# Reading a nanobody interface with a GAF domain

A glycine sits in a loop of the target, a GAF domain-containing protein. It has no side chain to offer, but its backbone forms a hydrogen bond with the backbone of the starting nanobody.

Target sequence: MFASSSLTGSKPEQYAQLLAQARALVAGEPDRIANAANLAALVYHALPQLNWVGFYLYDGKELVVGPFQGLPACVRIPLHKGVCGAAASSGQTQRIDDVETFPGHIACDAASRSELVVPLLRNGALIGVFDLDSPDLARFDADDQCGLEAIAQVFVDSLR

Starting binder: EVQLVESGGGVVQPGRSLRLSCAASGFTIKNLIMHWVRQAPGKGLEWIGNILTEEYTYYNPSLKSLVTISRDDSTNTLYLQMNSLRAEDTAIYYCARGNGLPSKLYFDYWGKGTLVTVSS

Modelled complex:
């Protein structure tokens, strides 16, 4: 288990360190469930003020919960609902400062106040989303988005 | 060989409509998110929108009322319908396949583009 205090420096420097850890963690392992599980755990324990970190995997129709850290979550999310659905269907990262202001928000955990959802795309094909929730408003800024997008790409690149 | 070939451009008068096509070969567009992007003379790239299915289309908010993206997976073709064209819509229009980092407009394949000139 990686200690939560192992990252140092500015936020971009912390994400550079976390990215290196993510690459090492998935190195040589092509199994998507194993890599999703380890990456969710890595990020959940390395970064502060997160109450959920996990993956939803696209089954060709909708998102189905994959490996995660946090409280039990919604099992299935249609592509027309929630922040996760918007990220998946648009192919664009959704960074939401206050989930209560997001039209069509699905409240899977009432404690969640802000959310970052990164779509997982491989050669244009939707694989799923990497979803992070925080109990704090506006937890995710541009540096968080950039760093977490890079970590999501580590997951995508690890797949065969 | 992966190719995207745009067509349907030309000179049009303001207020008219135009439909652009993008034929893909060397890969199948079915189940892929496909994009339209444009570049006006002397300007940077402007994202127009994308499509996963006819039900899931997203547009640049500044263009939302003026454009419609559609696809025909059976002919492996992407379309851009543009209405009420303005002089500021003069640009080279490209279709693209994306790798999902919208903050960086990362596309791994682009067409050569088709020029649309809107002039009176």
């Amino acid at each position: 288990m990686f200690a939560s205090s192992s990252l140092t420096g500015s936020k971009p420097e912390q994400y550079a360190q976390l990215l290196a850890q993510a690459r090492a963690l998935v190195a040589g392992e092509p199994d998507r469930i194993a890599n999703a599980a380890n990456l969710a755990a890595l990020v959940y324990h390395a970064l502060p003020q997160l109450n959920w970190v996990g993956f939803y995997l696209y089954d060709g129709k909708e998102l189905v919960v994959g490996p995660f850290q946090g409280l039990p979550a919604c099992v299935r999310i249609p592509l027309h609902k929630g922040v996760c659905g918007a990220a998946a269907s648009s192919g664009q990262t959704q960074r939401i400062d206050d989930v209560e202001t997001f039209p069509g928000h699905i409240a899977c955990d009432a404690a969640s106040r802000s959310e970052l959802v990164v779509p997982l795309l491989r050669n244009g094909a939707l694989i799923g989303v990497f979803d992070l929730d925080s109990p704090d408003l506006a937890r995710f800024d541009a540096d968080d988005q950039c760093g977490l997008e890079a970590i999501a790409q580590v997951f995508v690149d690890s797949l065969r | 060989e992966v190719q995207l070939v745009e067509s349907g451009g030309g000179v049009v008068q303001p207020g008219r409509s135009l439909r652009l096509s993008c034929a893909a070969s060397g890969f199948t567009i079915k189940n892929l998110i496909m994009h339209w992007v444009r570049q006006a003379p002397g300007k940077g790239l402007e994202w127009i929108g994308n499509i996963l299915t006819e039900e899931y289309t997203y547009y640049n908010p500044s263009l939302k009322s003026l454009v419609t993206i559609s696809r025909d997976d059976s002919t492996n073709t992407l379309y851009l319908q543009m209405n009420s064209l303005r002089a500021e819509d003069t640009a080279i229009y490209y279709c693209a396949r994306g790798n999902g980092l919208p903050s960086k407009l990362y596309f791994d394949y682009w067409g050569k583009g088709t020029l649309v000139t809107v002039s009176s």

All structures and outcomes here are computed, so experiments might tell a different story. Numbering runs sequentially along each chain, without an antibody scheme. Mutations are always in the binder, whose three binding loops are CDR1, CDR2 and CDR3.

## 1. Positions 33 and 52

Q: In CDR1, I33 shares that backbone bond with target G124. In CDR2, L52 only grazes target L79, S89 and L126. Will I to F at position 33 and L to W at position 52 let the modelled binder engage the target more strongly?

A: Yes, far more strongly in the prediction, and both mutations carry forward. F33 keeps the backbone bond and rests against target S89, S90, G91 and L121. W52 lies against the target's Y58, L79, S89 and L126, and binder S103 gains a backbone hydrogen bond to target E149. The larger rings probably fill space left open before, though neither can be credited alone.

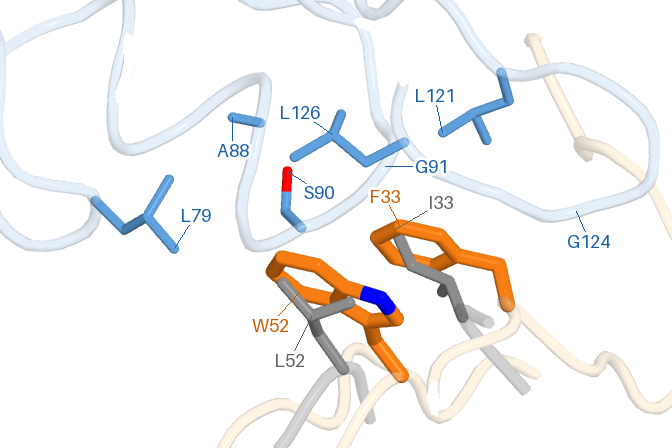
I to F at position 33 and L to W at position 52, with old side chains gray, new ones orange, and target residues including L79, S90, L121 and G124 blue. Here and below, any dashes link polar atoms that lie close in one sampled model; only those that persist from model to model count as bonds in the text.

## 2. Position 58

Q: The binder's own Y58, in CDR2, now leans on target S90 and Q92. Does Y to K at position 58 improve predicted binding?

A: No, predicted binding is much worse, so tyrosine stays. K58 touches target S90 but misses Q92, and binder S103 loses its backbone bond to target E149. A flexible, charged chain seems a poor replacement for the flat ring.

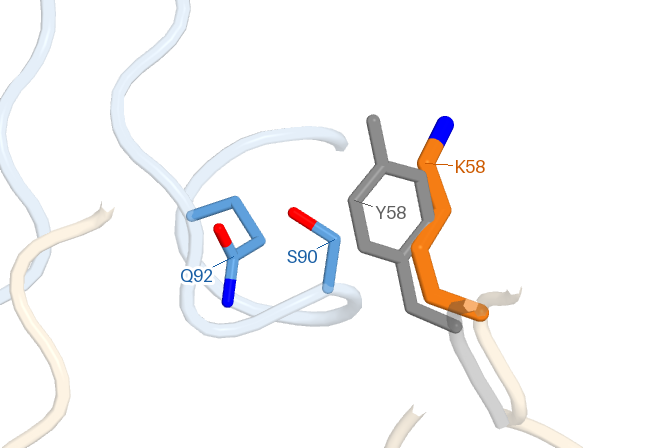
Y to K at position 58, beside target S90 and Q92.

## 3. Positions 58 and 100

Q: Binder Y58 contacts target S90 and Q92, while G100 in CDR3 just brushes that glutamine. Would Y to W at position 58 and G to R at position 100 tighten or loosen the modelled grip?

A: Loosen it greatly, by the prediction, and both are dropped. W58 keeps the same partners and R100 hydrogen-bonds to target Q92, but the binder sits differently. Two bulky residues around one glutamine may crowd it.

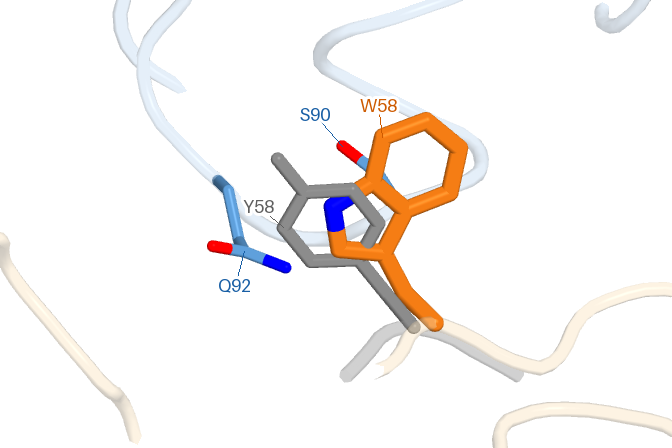
Y to W at position 58, beside target S90 and Q92.

## 4. Position 100

Q: Binder G100 scarcely reaches target Q92. Is G to A at position 100 expected to improve or spoil binding?

A: It is expected to improve it, and this candidate becomes the best design so far. A100 makes a backbone hydrogen bond with target Q92. Alanine is less flexible than glycine and may steady the loop while adding little bulk.

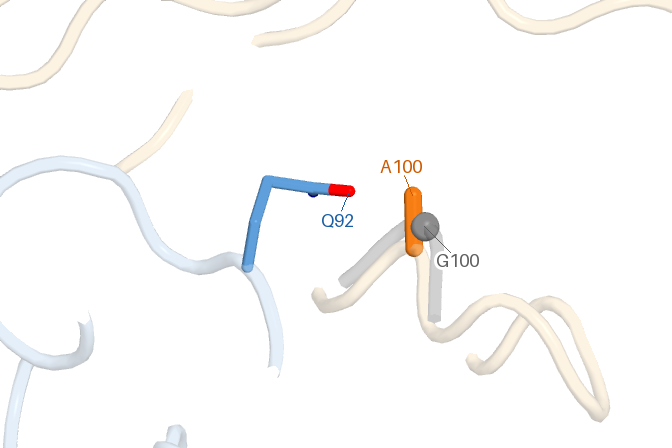
G to A at position 100, beside target Q92.

## 5. Positions 100 and 102

Q: Binder A100 bonds to target Q92, and binder P102 skims target T93, Q145 and E149. How do A to L at position 100 and P to Y at position 102 affect the computed favourability of binding?

A: Computed favourability goes down, and neither is kept. L100 meets target L121 instead of Q92, while Y102 contacts target A150 and Q153, with a backbone bond to the latter. The binder repositions, gaining contact with target H80, but its W47 leaves target Q92 and its R97 leaves target N123. The new contacts apparently fail to repay those losses.

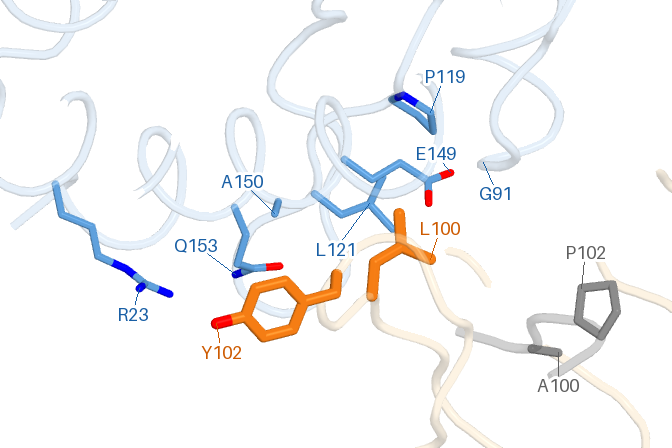
P to Y at position 102 and A to L at position 100 near target L121, A150 and Q153, with the old binder laid onto the new pose.

## 6. Positions 58 and 100

Q: Binder Y58 rests on target S90 and Q92, and binder A100 bonds to the latter. Will Y to N at position 58 and A to G at position 100 let the modelled binder engage more strongly?

A: No, less strongly in the prediction, so both are discarded. N58 touches target S90 and bonds to the backbone of target S89, but neither new residue holds target Q92. Binder Y106 also leaves target Q153. Undoing the helpful alanine probably explains part of the decline.

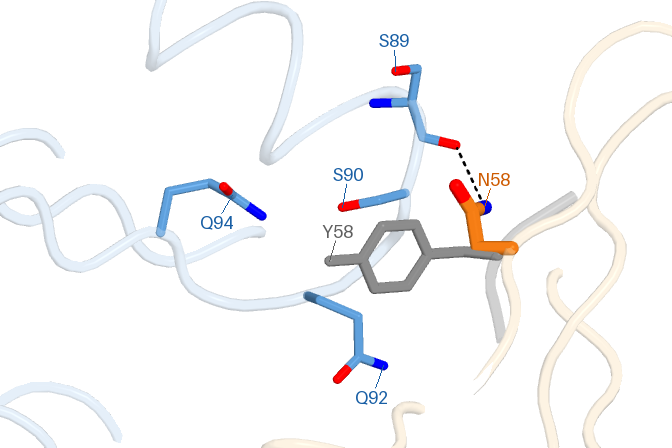
Y to N at position 58, near target S89, S90 and Q92.

## 7. Positions 57 and 104

Q: Binder T57 and K104 have no lasting contact with the target. Does T to I at position 57, with K to P at position 104, make predicted binding better?

A: No, it is predicted to bind worse, and the pair is dropped. Neither new residue engages the target. Binder Y58 trades target Q92 for S89, A100 loses its bond to target Q92, and S103 leaves target C146. The effect looks indirect, perhaps through altered loop shape.

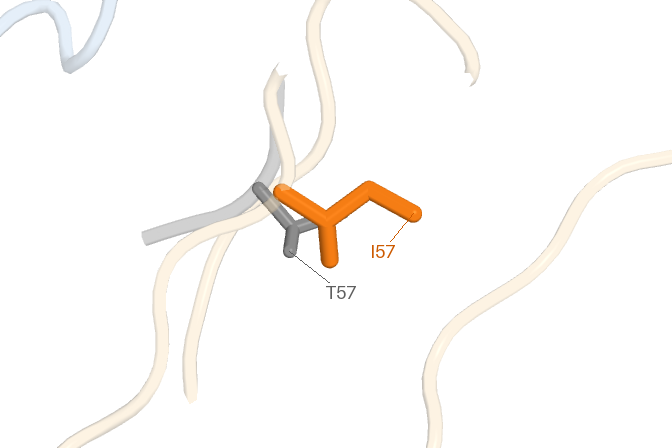
T to I at position 57, with no target residue close enough to draw.

## 8. Positions 98 and 103

Q: Binder G98 grazes target L121 and G124. Binder S103 touches target C146 and hydrogen-bonds to target E149 through backbone and side chain. Would G to S at position 98 and S to D at position 103 tighten or loosen the predicted grip?

A: The predicted grip loosens sharply, and neither stays. S98 gains a backbone bond with target G124, but D103 disengages. Binder R97 loses its bond to target N123, N99 its contact with target L121, and A100 its bond to target Q92. Repulsion between aspartate and target E149 is plausible, although S98 may contribute.

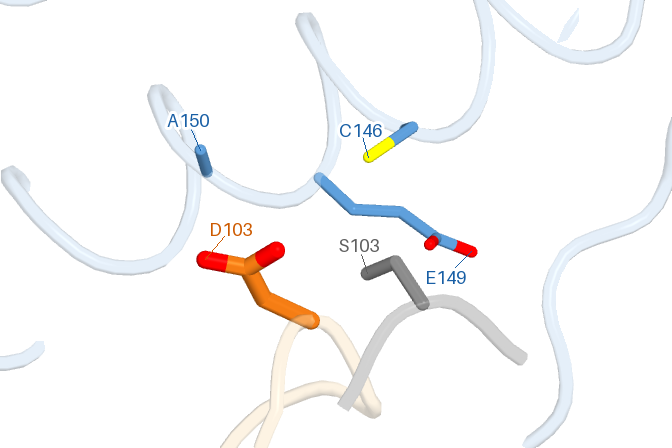
S to D at position 103, near target C146, E149 and A150.

## 9. Positions 31 and 105

Q: Binder N31 lightly touches target G124, and binder L105 has no regular target partner. Do N to G at position 31 and L to F at position 105 tend to improve or spoil modelled binding?

A: They tend to improve modelled binding, and both join the best design so far. G31 still only brushes target G124, and F105 remains without a partner. Binder D108 gains contact with target N123, but the contacts do not clearly explain the gain.

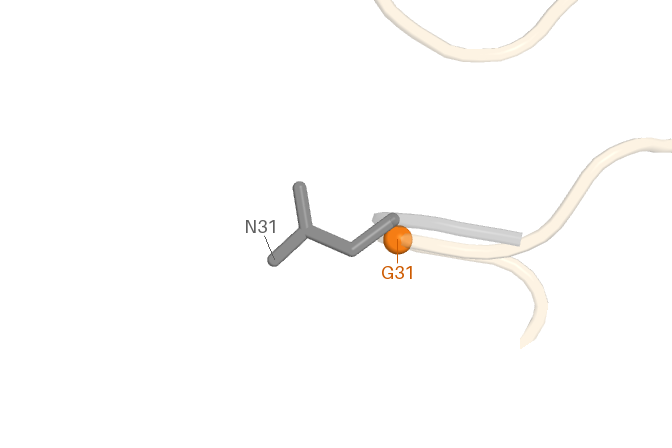
N to G at position 31, with no target residue close enough to draw.

## 10. Positions 33 and 56

Q: Binder F33 nestles among target S89, S90, G91, L121 and G124, while binder Y56 covers target L79 and S89. How do F to H at position 33 and Y to T at position 56 affect the computed favourability of binding?

A: Computed favourability falls steeply, so both are rejected. H33 keeps target L121 and the bond to target G124, and adds a bond to the backbone of target A88, but loses the snug fit along target S89 to G91. T56 reaches only target S89. A new hydrogen bond seems not to make up for the lost packing.

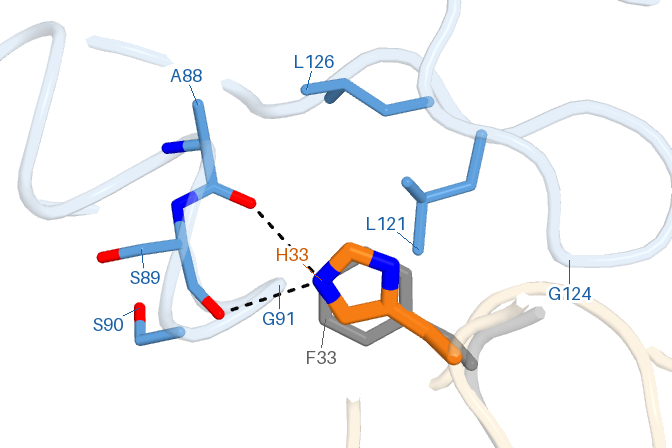
F to H at position 33, near target A88, S89, L121 and G124.

## 11. Positions 31 and 33

Q: Binder G31 skims target G124, and binder F33 spans target S89 to G91, L121 and G124. Will G to Q at position 31 and F to H at position 33 let the modelled binder engage more strongly?

A: No, far less strongly in the prediction, and neither is retained. Q31 merely grazes target G124 and A125. H33 again bonds to target A88 while giving up S89 to G91, and binder Y56 leaves target L79. Two large losses share this more polar ring, making it the likely cause, though it is never tested alone.

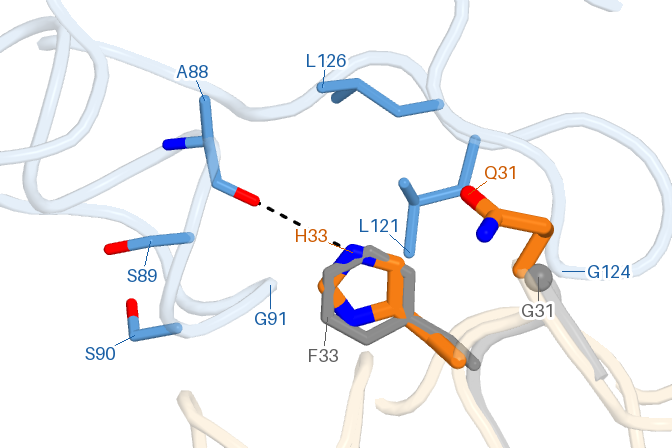
F to H at position 33 and G to Q at position 31, with target A88, S90, L121 and G124.

## 12. Position 100

Q: Binder A100 has its backbone bond with target Q92. Does A to Q at position 100 make predicted binding better?

A: No, it is predicted to bind worse, and alanine stays. Q100 still hydrogen-bonds to target Q92, but the backbone bond is gone. Together with the arginine and leucine candidates, this suggests that long side chains fit poorly here.

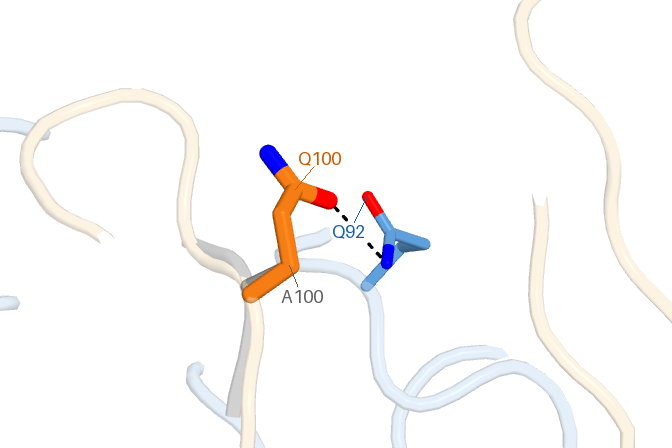
A to Q at position 100, beside target Q92.

## 13. Positions 106 and 108

Q: In CDR3, Y106 lies against target Q153 and D108 against target N123. Would Y to N at position 106 and D to N at position 108 tighten or loosen the modelled grip?

A: Loosen it, by the prediction, so both are set aside. Each asparagine hydrogen-bonds to its predecessor's partner, but the ring contact with target Q153 disappears. Such bonds must compete with water and may be worth less than the ring or charge removed.

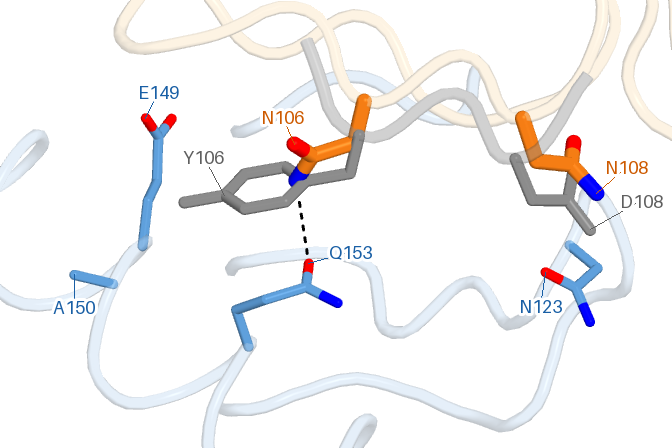
Y to N at position 106 and D to N at position 108, near target N123 and Q153.

## 14. Position 97

Q: At the base of CDR3, R97 rests against target N123 and bonds to its backbone. Is R to E at position 97 expected to improve or spoil binding?

A: It is expected to spoil it, so arginine remains. E97 bonds to the backbone of target G124 instead, and binder Y56 leaves target L79. Shorter and oppositely charged, glutamate probably cannot reproduce arginine's hold on this loop.

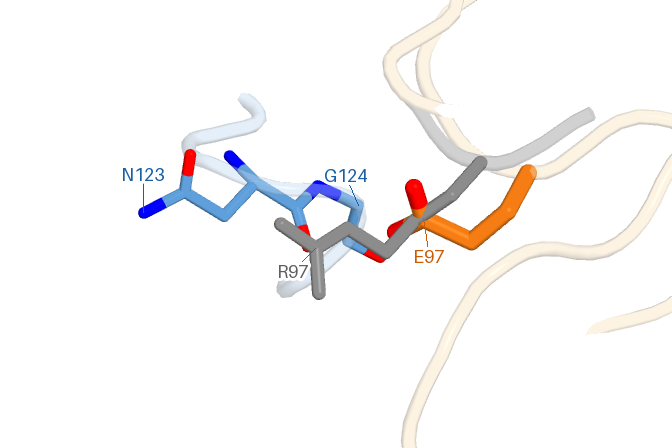
R to E at position 97, beside target N123 and G124.

## 15. Positions 103 and 106

Q: Binder S103 touches target C146 and bonds to target E149, while binder Y106 meets target Q153. How do S to L at position 103 and Y to T at position 106 affect the computed favourability of binding?

A: Computed favourability drops, and neither carries forward. L103 keeps target C146 but loses the bonds to E149, and T106 finds no stable partner. Binder L101 also leaves target P119, and D108 leaves target N123. CDR3 probably suffers from losing much of its footing on the target helix.

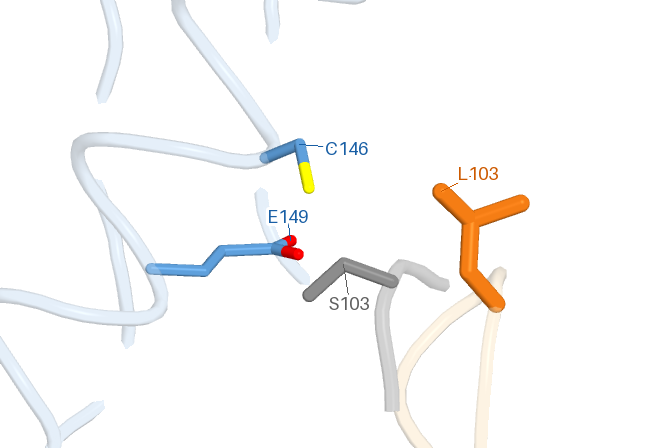
S to L at position 103, beside target C146 and E149.

## 16. Positions 33 and 58

Q: Binder F33 fits among target S89 to G91, L121 and G124, and binder Y58 contacts target S90 and Q92. Will F to T at position 33 and Y to S at position 58 let the modelled binder engage more strongly?

A: No, far less strongly in the prediction, and both are dropped. The binder cannot be placed reliably, so its new contacts are unknown. Removing both rings may leave too little surface to seat it.

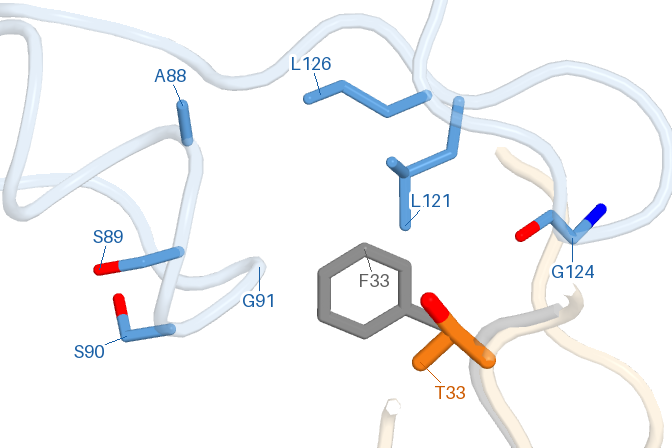
F to T at position 33 near target S89, L121 and G124, with the variant laid onto the earlier design's pose.

## What this target wants

The best design overall is candidate 9, predicted to bind far better than the start, with a confidently modelled interface. It carries N to G at position 31, I to F at position 33, L to W at position 52, G to A at position 100 and L to F at position 105.

Final binder: EVQLVESGGGVVQPGRSLRLSCAASGFTIKGLFMHWVRQAPGKGLEWIGNIWTEEYTYYNPSLKSLVTISRDDSTNTLYLQMNSLRAEDTAIYYCARGNALPSKFYFDYWGKGTLVTVSS

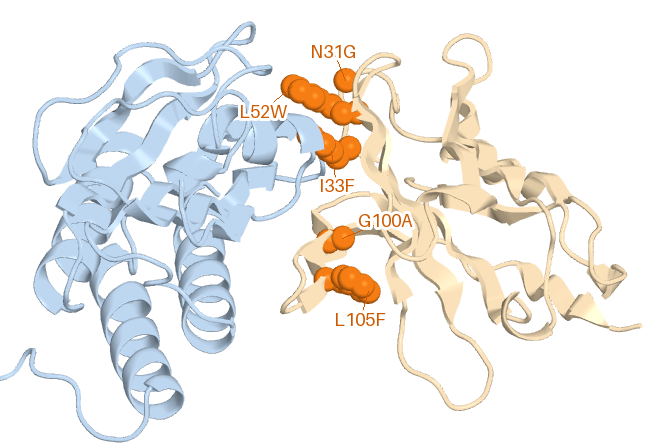
The final complex, with the target pale blue, the binder pale orange and side chains that differ from the start as orange spheres.

The predictions favor aromatic side chains around target S89 and S90. Binder F33 reaches target L121 while bonding to the backbone of target G124, W52 and Y56 cover target L79, and binder Y58 meets target Q92.

In CDR3, they favor arginine at 97 against target N123, a small alanine at 100 beside target Q92, serine at 103 bonding to target E149, and tyrosine at 106 against target Q153. Several of these preferences rest on paired mutations, as does the unexplained benefit of binder G31 and F105.

The predictions argue against trading the interface rings for smaller or more polar residues, placing long side chains at 100, or putting acids at 97 or 103. An added hydrogen bond does not appear to pay when it comes at the cost of existing packing.